The target is the TolA protein of Pseudomonas.

Target sequence: MEAARKSTEEKKAQALADLLSDTPQRQQALADEQGDEVAGSFDDLIRARAAEGWARPPSARKNMTVVLQIGMLPDGTVTSVTVAKSSGDGPFDSSAVAAVKNIGRLTEMQGMKPSDFNPYRSFKMTFTPEDLAL

Starting nanobody, numbered sequentially along the chain: EVQLVESGGGLVKPGGSLRLSCAASGFMFEYAIMAWFRQAPGKEREFVSKITHRGSTEYADSVKGRFTISRDNAKNSLYLQMNSLRAEDTAVYYCAREPGPRPGRRAIWGQGTLVTVSS

Co-folded model of the target and the binder:
């Protein structure tokens, strides 16, 4: 009983180790994510700063999702914010647009390598009321 | 290079305690939403806890009251204090950075640290 259980646990541990080792396709995807993750760190900053300035409209409900198209300059200035995909609730959409516009400039982005900045020149970002209540 | 490195796992008796640590580098940790997940052998990875950049926390029902997530932004570190451990808490525990709010972003995972709760 104990020996058979121990062998079973060893097989489960090996299966988990194999999952963590990843295939070449998964390792290639992880390399792509690392590049995106350096740029994605400013995604977190943008979300945090938008949340600081967000005014919750009375109609905001759990599970609303708006996709915004955002333009930025290398000095961190937010140049444009438009709705790419509406949540279905105009007041929530407008509040999210205002929250991002009110960021103004993210000086933390200054000094980025051009290759790291270029994805932020024009990009999409998803917002929920939960993201903005952070 | 983005890295998450977990530590603090080990063997502990039921009712015992462990504190897990996760050292983060390569991103702006203070703005990230950070999480702990775990995976027992033969099971799907499951949510344990998360903490927002402002310190708001969320816990899976199975760990509420026993586990406490915390962060130290000055040290770029995430922690999980695990008390009153049970055999069913045995798993590999993963530190994770939640995906950013852009379409197509994926979570970033550490390599995991093994926690074994056994008599």
């Amino acid at each position: 009983m104990e020996a058979a259980r121990k062998s079973t646990e060893e097989k489960k541990a090996q299966a988990l180790a194999d999952l963590l080792s990843d295939t070449p396709q998964r390792q290639q995807a992880l390399a792509d994510e690392q590049g995106d993750e350096v740029a994605g760190s400013f995604d977190d900053l943008i979300r945090a700063r938008a949340a600081e300035g967000w005014a919750r409209p009375p109609s905001a409900r759990k599970n609303m999702t708006v996709v915004l198209q955002i333009g930025m300059l290398p000095d961190g200035t937010v140049t444009s914010v438009t709705v790419a995909k509406s949540s279905g609730d105009g007041p929530f959409d407008s509040s999210a647009v205002a929250a991002v516009k009110n960021i103004g400039r993210l000086t933390e982005m200054q000094g980025m390598k051009p290759s790291d900045f270029n994805p932020y020149r024009s990009f999409k970002m998803t917002f929920t009321p939960e993201d903005l209540a952070l | 290079e983005v890295q998450l490195v977990e530590s603090g796992g080990g063997l502990v008796k039921p009712g015992g305690s462990l504190r897990l640590s996760c050292a983060a580098s390569g991103f702006m940790f203070e703005y990230a939403i950070m999480a702990w997940f775990r995976q027992a052998p033969g099971k799907e990875r499951e949510f344990v806890s998360k903490i927002t950049h402002r310190g708001s926390t969320e816990y899976a029902d199975s760990v509420k009251g026993r586990f406490t997530i915390s962060r130290d932004n000055a040290k770029n570190s995430l922690y999980l204090q695990m008390n009153s451990l049970r055999a069913e808490d045995t798993a590999v525990y993963y530190c994770a950075r939640e995906p950013g709010p852009r379409p197509g972003r994926r979570a970033i995972w550490g390599q995991g640290t093994l926690v074994t709760v056994s008599s």

All structures and binding changes here come from a computational model, not from measurement.

Our first step makes two replacements in the binder's CDR3, R102Q and P103S. R102 rests against the target's D43, F123 and M125, and P103 against its K124. Note that the pair is expected to leave the complex about as strong as before. Q102 keeps the same partners and hydrogen-bonds to D43, which may make up for the lost charge, while S103 has no lasting contact. The starting design remains the parent, the best design so far, on which we build.

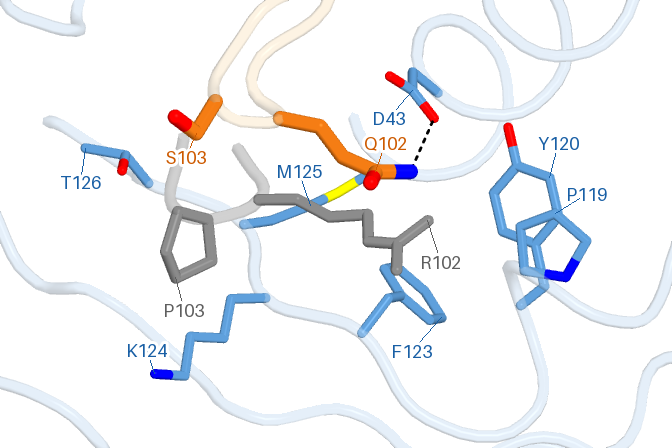
R102Q and P103S near target D43, F123, K124 and M125, with old side chains in gray, new ones in orange and target residues in blue. Each close-up shows one of several predicted models, with close polar atoms joined by dashes; the text counts only contacts that most of the models share.

Next, R105E reverses the charge of a CDR3 residue that forms a salt bridge with target D43. When it is applied, binding should stay much the same, so the parent stands. E105 now lies near a like charge, and the binder shifts, giving up a backbone hydrogen bond to target S41. The contacts do not explain this tolerance.

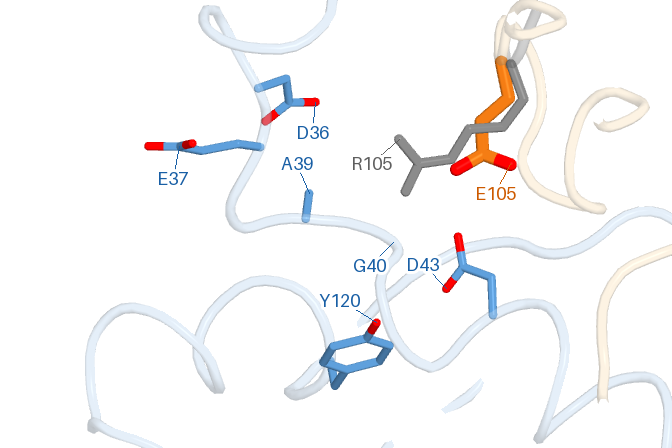
R105E beside target G40, D43 and Y120.

Now take F27Y in CDR1 with R54Q in CDR2. F27 only grazes target S41, while R54 lies against target E52 and L134 and hydrogen-bonds to the latter's backbone. Carrying both, the binder is predicted to bind about as well as the parent, which we keep. Y27 still grazes S41 and Q54 touches only L134, suggesting that the arginine's other contacts add little here.

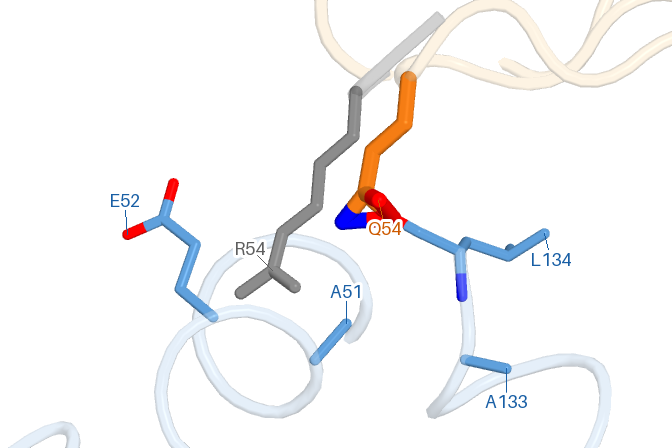
R54Q beside target E52 and L134.

R106K changes a CDR3 residue that has no consistent partner on the target. We expect it to leave the strength of the complex essentially unchanged, and it is not retained. K106 just reaches target E33; preserving the charge at the rim of an interface probably disturbs little.

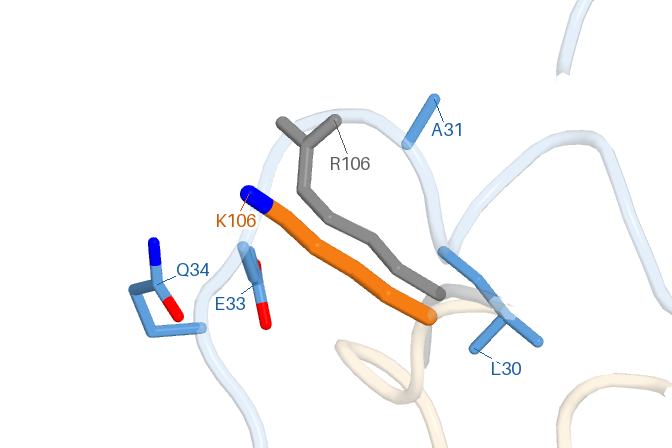
R106K near target E33 and Q34, with the old binder superposed on the new pose.

The next step combines Y31K and P101H. In CDR1, Y31 sits against target D44 and L45. In CDR3, P101 contacts target D43, R47 and M125, and its backbone hydrogen-bonds to that of T126. With these replacements, binding should weaken, and the parent stays. The model cannot place this variant reliably. Losing close packing at either site could be responsible, but we cannot separate the two.

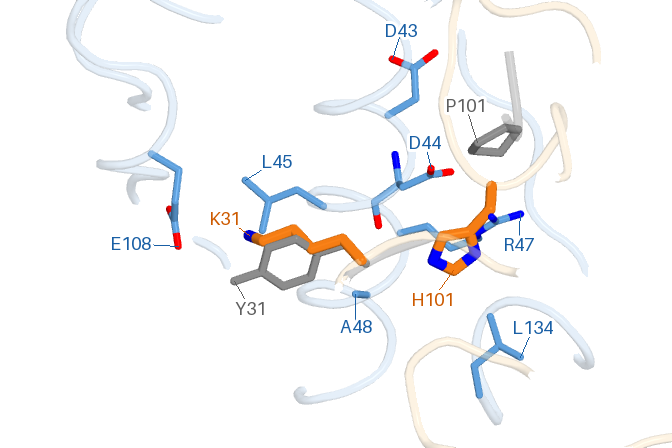
P101H and Y31K near target D43, D44, L45 and R47, with the variant superposed on the parent's pose.

R102E returns to the arginine that lies against target D43, F123 and M125. With glutamate there, the binder is predicted to bind less well than the parent, and the replacement is dropped. No dependable structure emerges. Since neutral glutamine was tolerated, a likely cause is repulsion between the new carboxylate and D43.

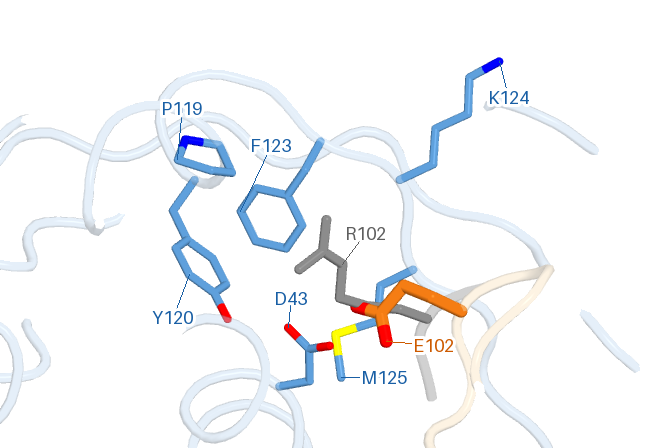
R102E among target D43, F123 and M125.

Consider R97F together with R106K. R97, at the base of CDR3, forms salt bridges with target E37 and D44, whereas R106 has no regular contact. This pair is expected to weaken the complex, so we set it aside. Its placement is uncertain, but R106K alone made little difference, which points to R97F: a phenyl ring cannot pair with those acids.

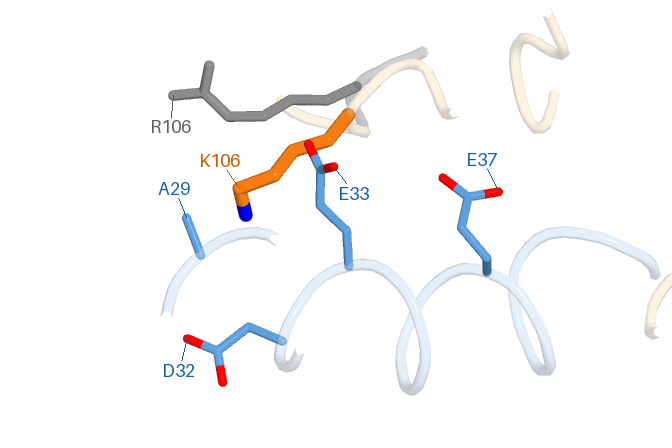
R106K near target D32, E33 and E37, with the variant overlaid on the parent's pose.

R54Y and R106Y exchange two arginines for tyrosines, the first touching target E52 and L134, the second largely free. Once they are applied, the hold on the target should loosen, and neither is kept. We have no trustworthy contacts to inspect. Removing two positive charges near an acidic surface may matter, or one of the rings may fit poorly.

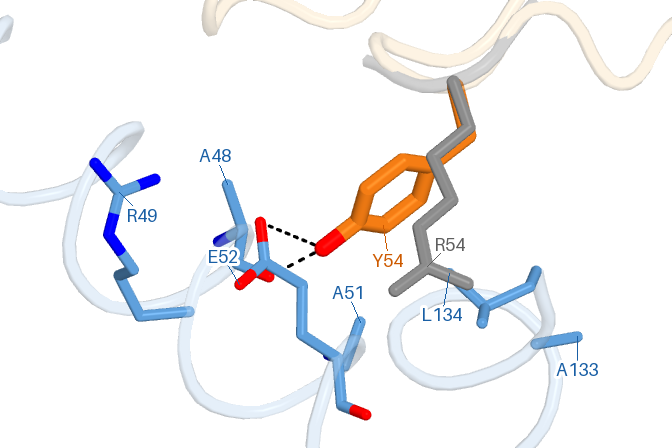
R54Y near target A48, E52 and L134.

I108R alters the end of CDR3, where isoleucine brushes target E37. Carrying it, the binder is predicted to be roughly level with the parent, which remains in place. R108 forms a salt bridge with E37, and binder R105 gains one with target E33. However, the framework loses contact with target L16 and L20, so gains and losses may cancel.

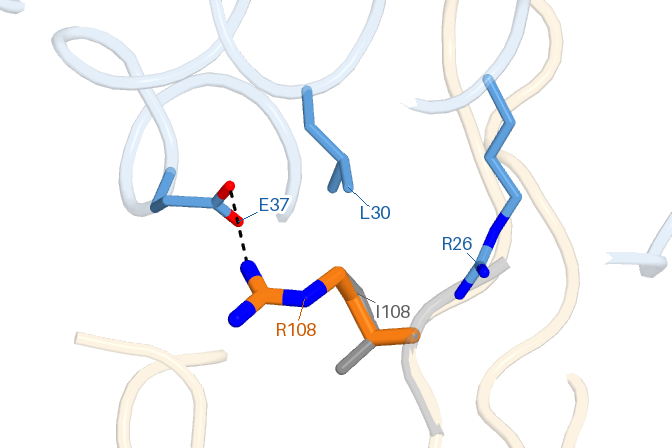
I108R near target R26, L30 and E37, with the old binder overlaid on the new pose.

Now we pair P101L with A107W, both in CDR3. P101 sits against target D43, R47 and M125, with its backbone bond to T126; A107 has no stable contact. Note that this pair is expected to strengthen the complex greatly, and it becomes the parent. L101 keeps R47, M125 and the backbone bond, leaves D43, and reaches target F127 and D131. W107 still finds no steady partner. The longer leucine plausibly fills a hydrophobic patch around M125 and F127, although the binder also shifts and we cannot exclude a contribution from the tryptophan.

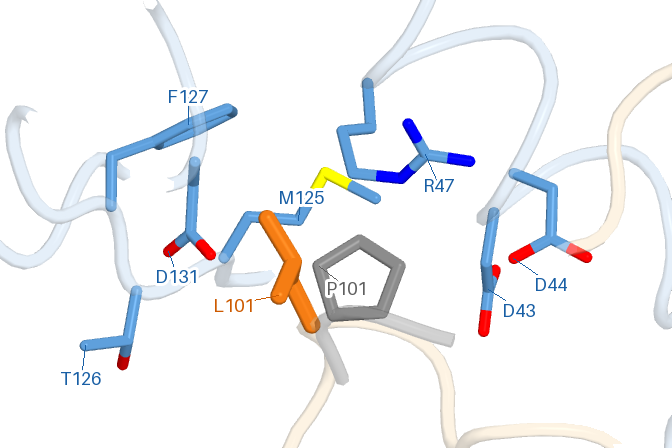
P101L among target R47, M125, T126, F127 and D131.

On this parent we try P103D and R105E. P103 lightly touches target K124, and R105 pairs with target D43. When both are applied, binding should weaken, so they go no further. D103 makes a backbone hydrogen bond with K124, but E105 presses against the like-charged D43, and binder M28 loses its hold on target S41. R105E alone was tolerated earlier, so the cost may come from D103, from the accumulated negative charge, or from the altered loop of this parent.

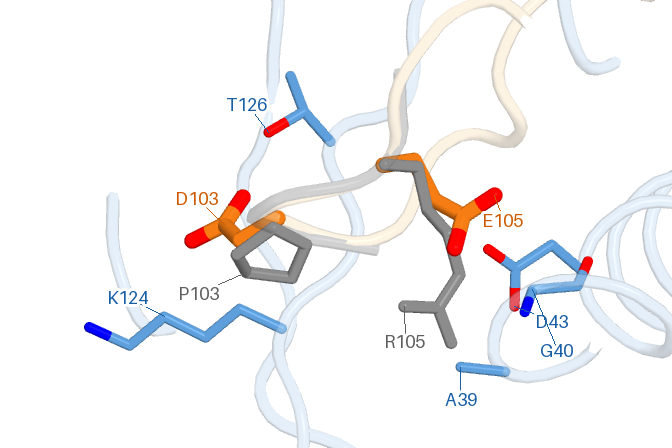
R105E and P103D near target D43 and K124, with the old binder superposed on the new pose.

Next come R102N and R106D. R102 now lies along target D43, P119, Y120 and F123 and hydrogen-bonds to the P119 backbone, while R106 skims target Q34. With this pair, predicted binding falls far below that of the parent, which we keep. N102 hardly reaches target D43 and K124, and D106 has no persistent contact. Asparagine may fail to anchor the loop, and aspartate may be unwelcome near the target's acids; either could contribute.

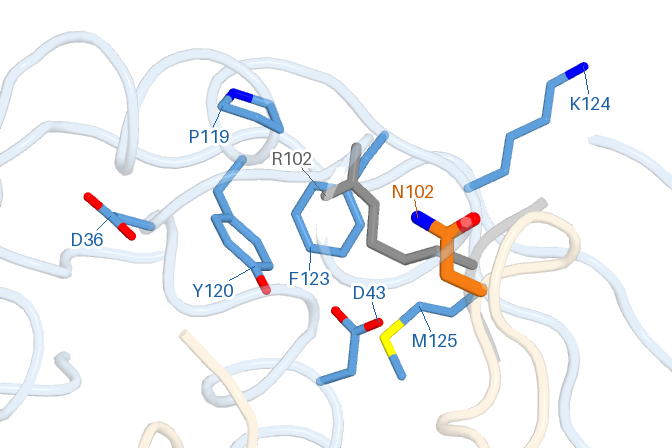
R102N near target D43, P119, Y120 and F123.

A32D in CDR1 and R97D in CDR3 change residues that, in this parent, only graze target D44, with R97 also brushing G40. We expect the pair to weaken the complex severely, and it is discarded. The model finds no convincing arrangement, but placing two carboxylates beside D44 would plausibly repel it.

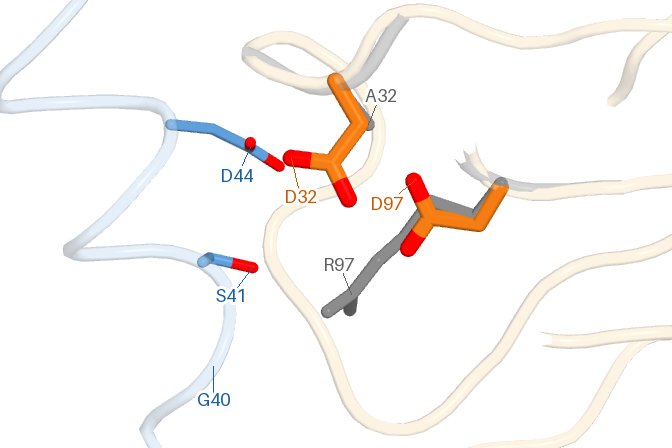
A32D and R97D near target G40, S41 and D44, with the variant placed in the parent's pose.

Now consider I33W in CDR1 and H53F in CDR2. I33 leans on target R47, while H53 hydrogen-bonds to that arginine and touches target A48 and L134. With both applied, binding should strengthen, and this becomes the parent. W33 spans target R47, E130 and D131, F53 keeps only A48, and binder Y31 also reaches A48. A broad indole suits packing against arginine and may outweigh the lost hydrogen bond, though neither replacement is tested alone.

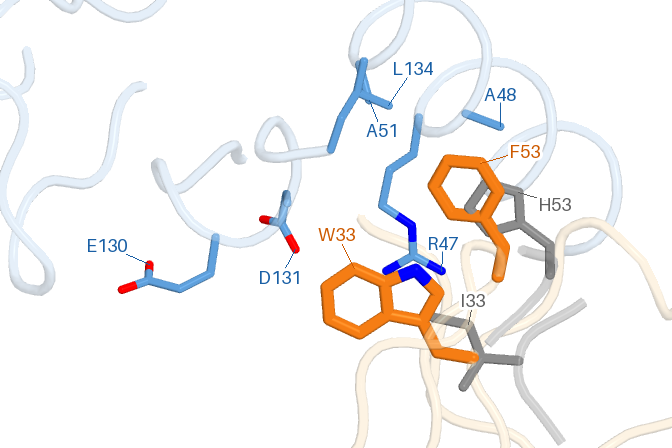
H53F and I33W near target R47, A48, E130 and D131.

R97K changes an arginine that by now hydrogen-bonds to the target backbone at E37 and G40 and forms a salt bridge with D44. Carrying lysine, the binder is predicted to improve on the parent, so R97K is carried forward. K97 keeps only the salt bridge. Elsewhere, binder R102 leaves target P119 and gains a salt bridge with D43 and a hydrogen bond to Y120, while binder R105 loses hydrogen bonds to target D36 and Y120. The smaller cation may let CDR3 settle more favorably while still pairing with D44.

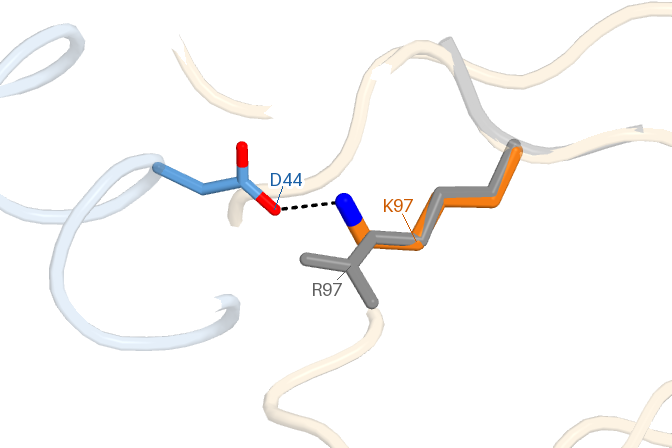
R97K beside target D44, with the old binder overlaid on the new pose.

F27L in CDR1 and G104S in CDR3 involve two residues with no sustained target contact in the parent. Note that they are expected to weaken the complex greatly, and the parent stands. L27 brushes target S41 and S104 brushes D32, while binder R102 loses its salt bridge to target D43 and its contacts with Y120. Glycine may permit a loop shape that positions R102, although F27 could also be supporting CDR1 from within.

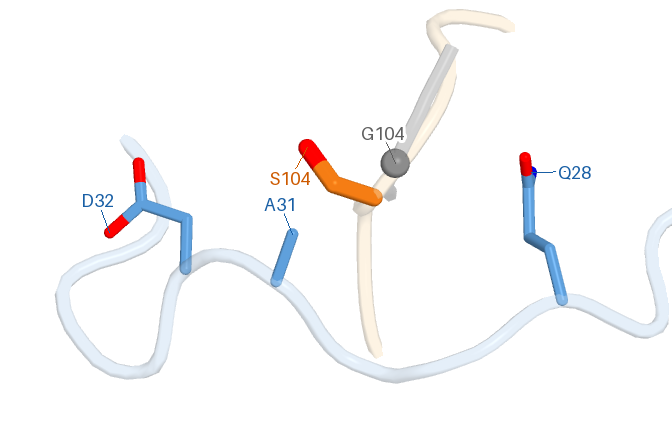
G104S near target Q28, A31 and D32.

We turn to M28F and F53L. M28 now makes only glancing contact with target S41, and F53 rests on target A48. When these are applied, binding should drop sharply, so neither is adopted. Yet F28 lies against target S41 and F42, with a backbone hydrogen bond to S41, and L53 touches A48 and L134. These local contacts do not explain the drop. One clue may be that binder R102 again loses its salt bridge to target D43 and its hydrogen bond to Y120.

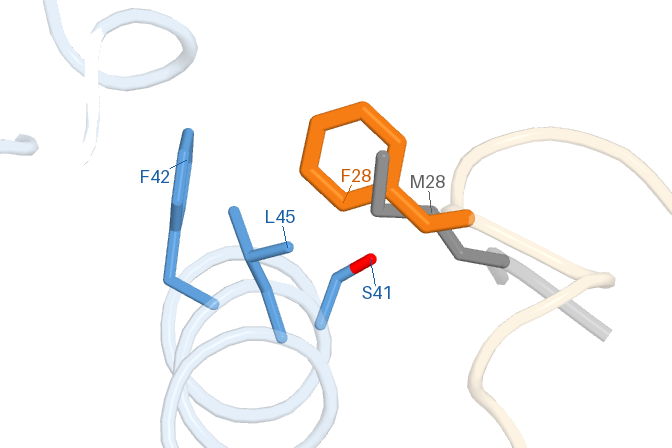
M28F beside target S41, F42 and L45.

Take K97R with R102T. K97 pairs with target D44, while R102 bonds to target D43 and Y120 and lies against F123 and M125. Carrying both, the binder is predicted to bind about as well as the parent, which is retained. R97 trades D44 for the backbone of target E37. T102 hydrogen-bonds to D43 through both backbone and side chain, and binder R105 picks up target A39, G40 and Y120. These contacts may substitute for those of R102, suggesting that engaging D43 matters more than having arginine itself.

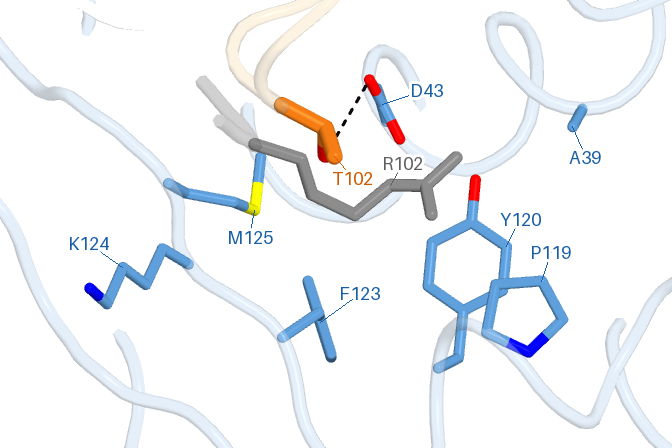
R102T near target D43, Y120, F123 and M125.

The best design overall carries I33W, H53F, R97K, P101L and A107W, and is predicted to bind far better than the starting nanobody.

Final sequence: EVQLVESGGGLVKPGGSLRLSCAASGFMFEYAWMAWFRQAPGKEREFVSKITFRGSTEYADSVKGRFTISRDNAKNSLYLQMNSLRAEDTAVYYCAKEPGLRPGRRWIWGQGTLVTVSS

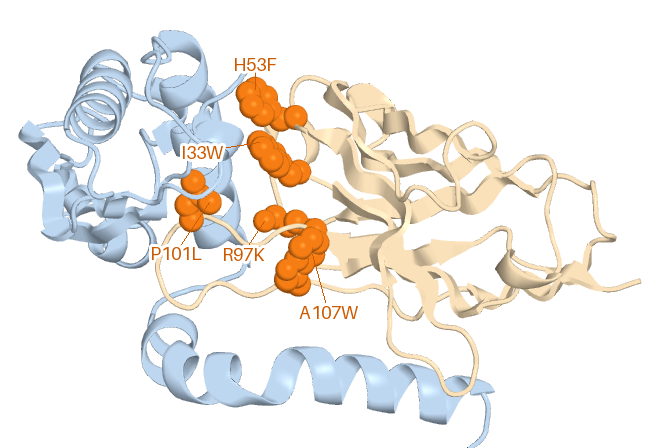
The whole final complex, with the target in pale blue, the binder in pale orange and the side chains that differ from the start as orange spheres.

So what does TolA want from a binder? The predictions favor a hydrophobic side chain such as leucine at binder position 101, reaching target M125 and F127 while its backbone pairs with T126. They also favor aromatics at binder positions 31, 33 and 53, covering the target helix from D44 to A48, with W33 extending to target E130 and D131. Both preferences rest on paired replacements, and L101 always comes with W107.

Around that packing, they favor partners for the target's acids: lysine at binder position 97 for D44, and at 102 arginine, or a neutral residue that actually hydrogen-bonds to D43. Binder R54, R105 and R106 form further salt bridges with target E52, D43 and D32, though each tolerated a replacement early on, and framework W109 covers target L16 and L20.

The predictions argue against an acid at binder position 102, against losing the positive charge at 97, and against accumulating negative charge in CDR3. With less certainty about the individual residues, they also favor leaving the binder's F27, M28 and G104 alone, even though these touch the target little or not at all.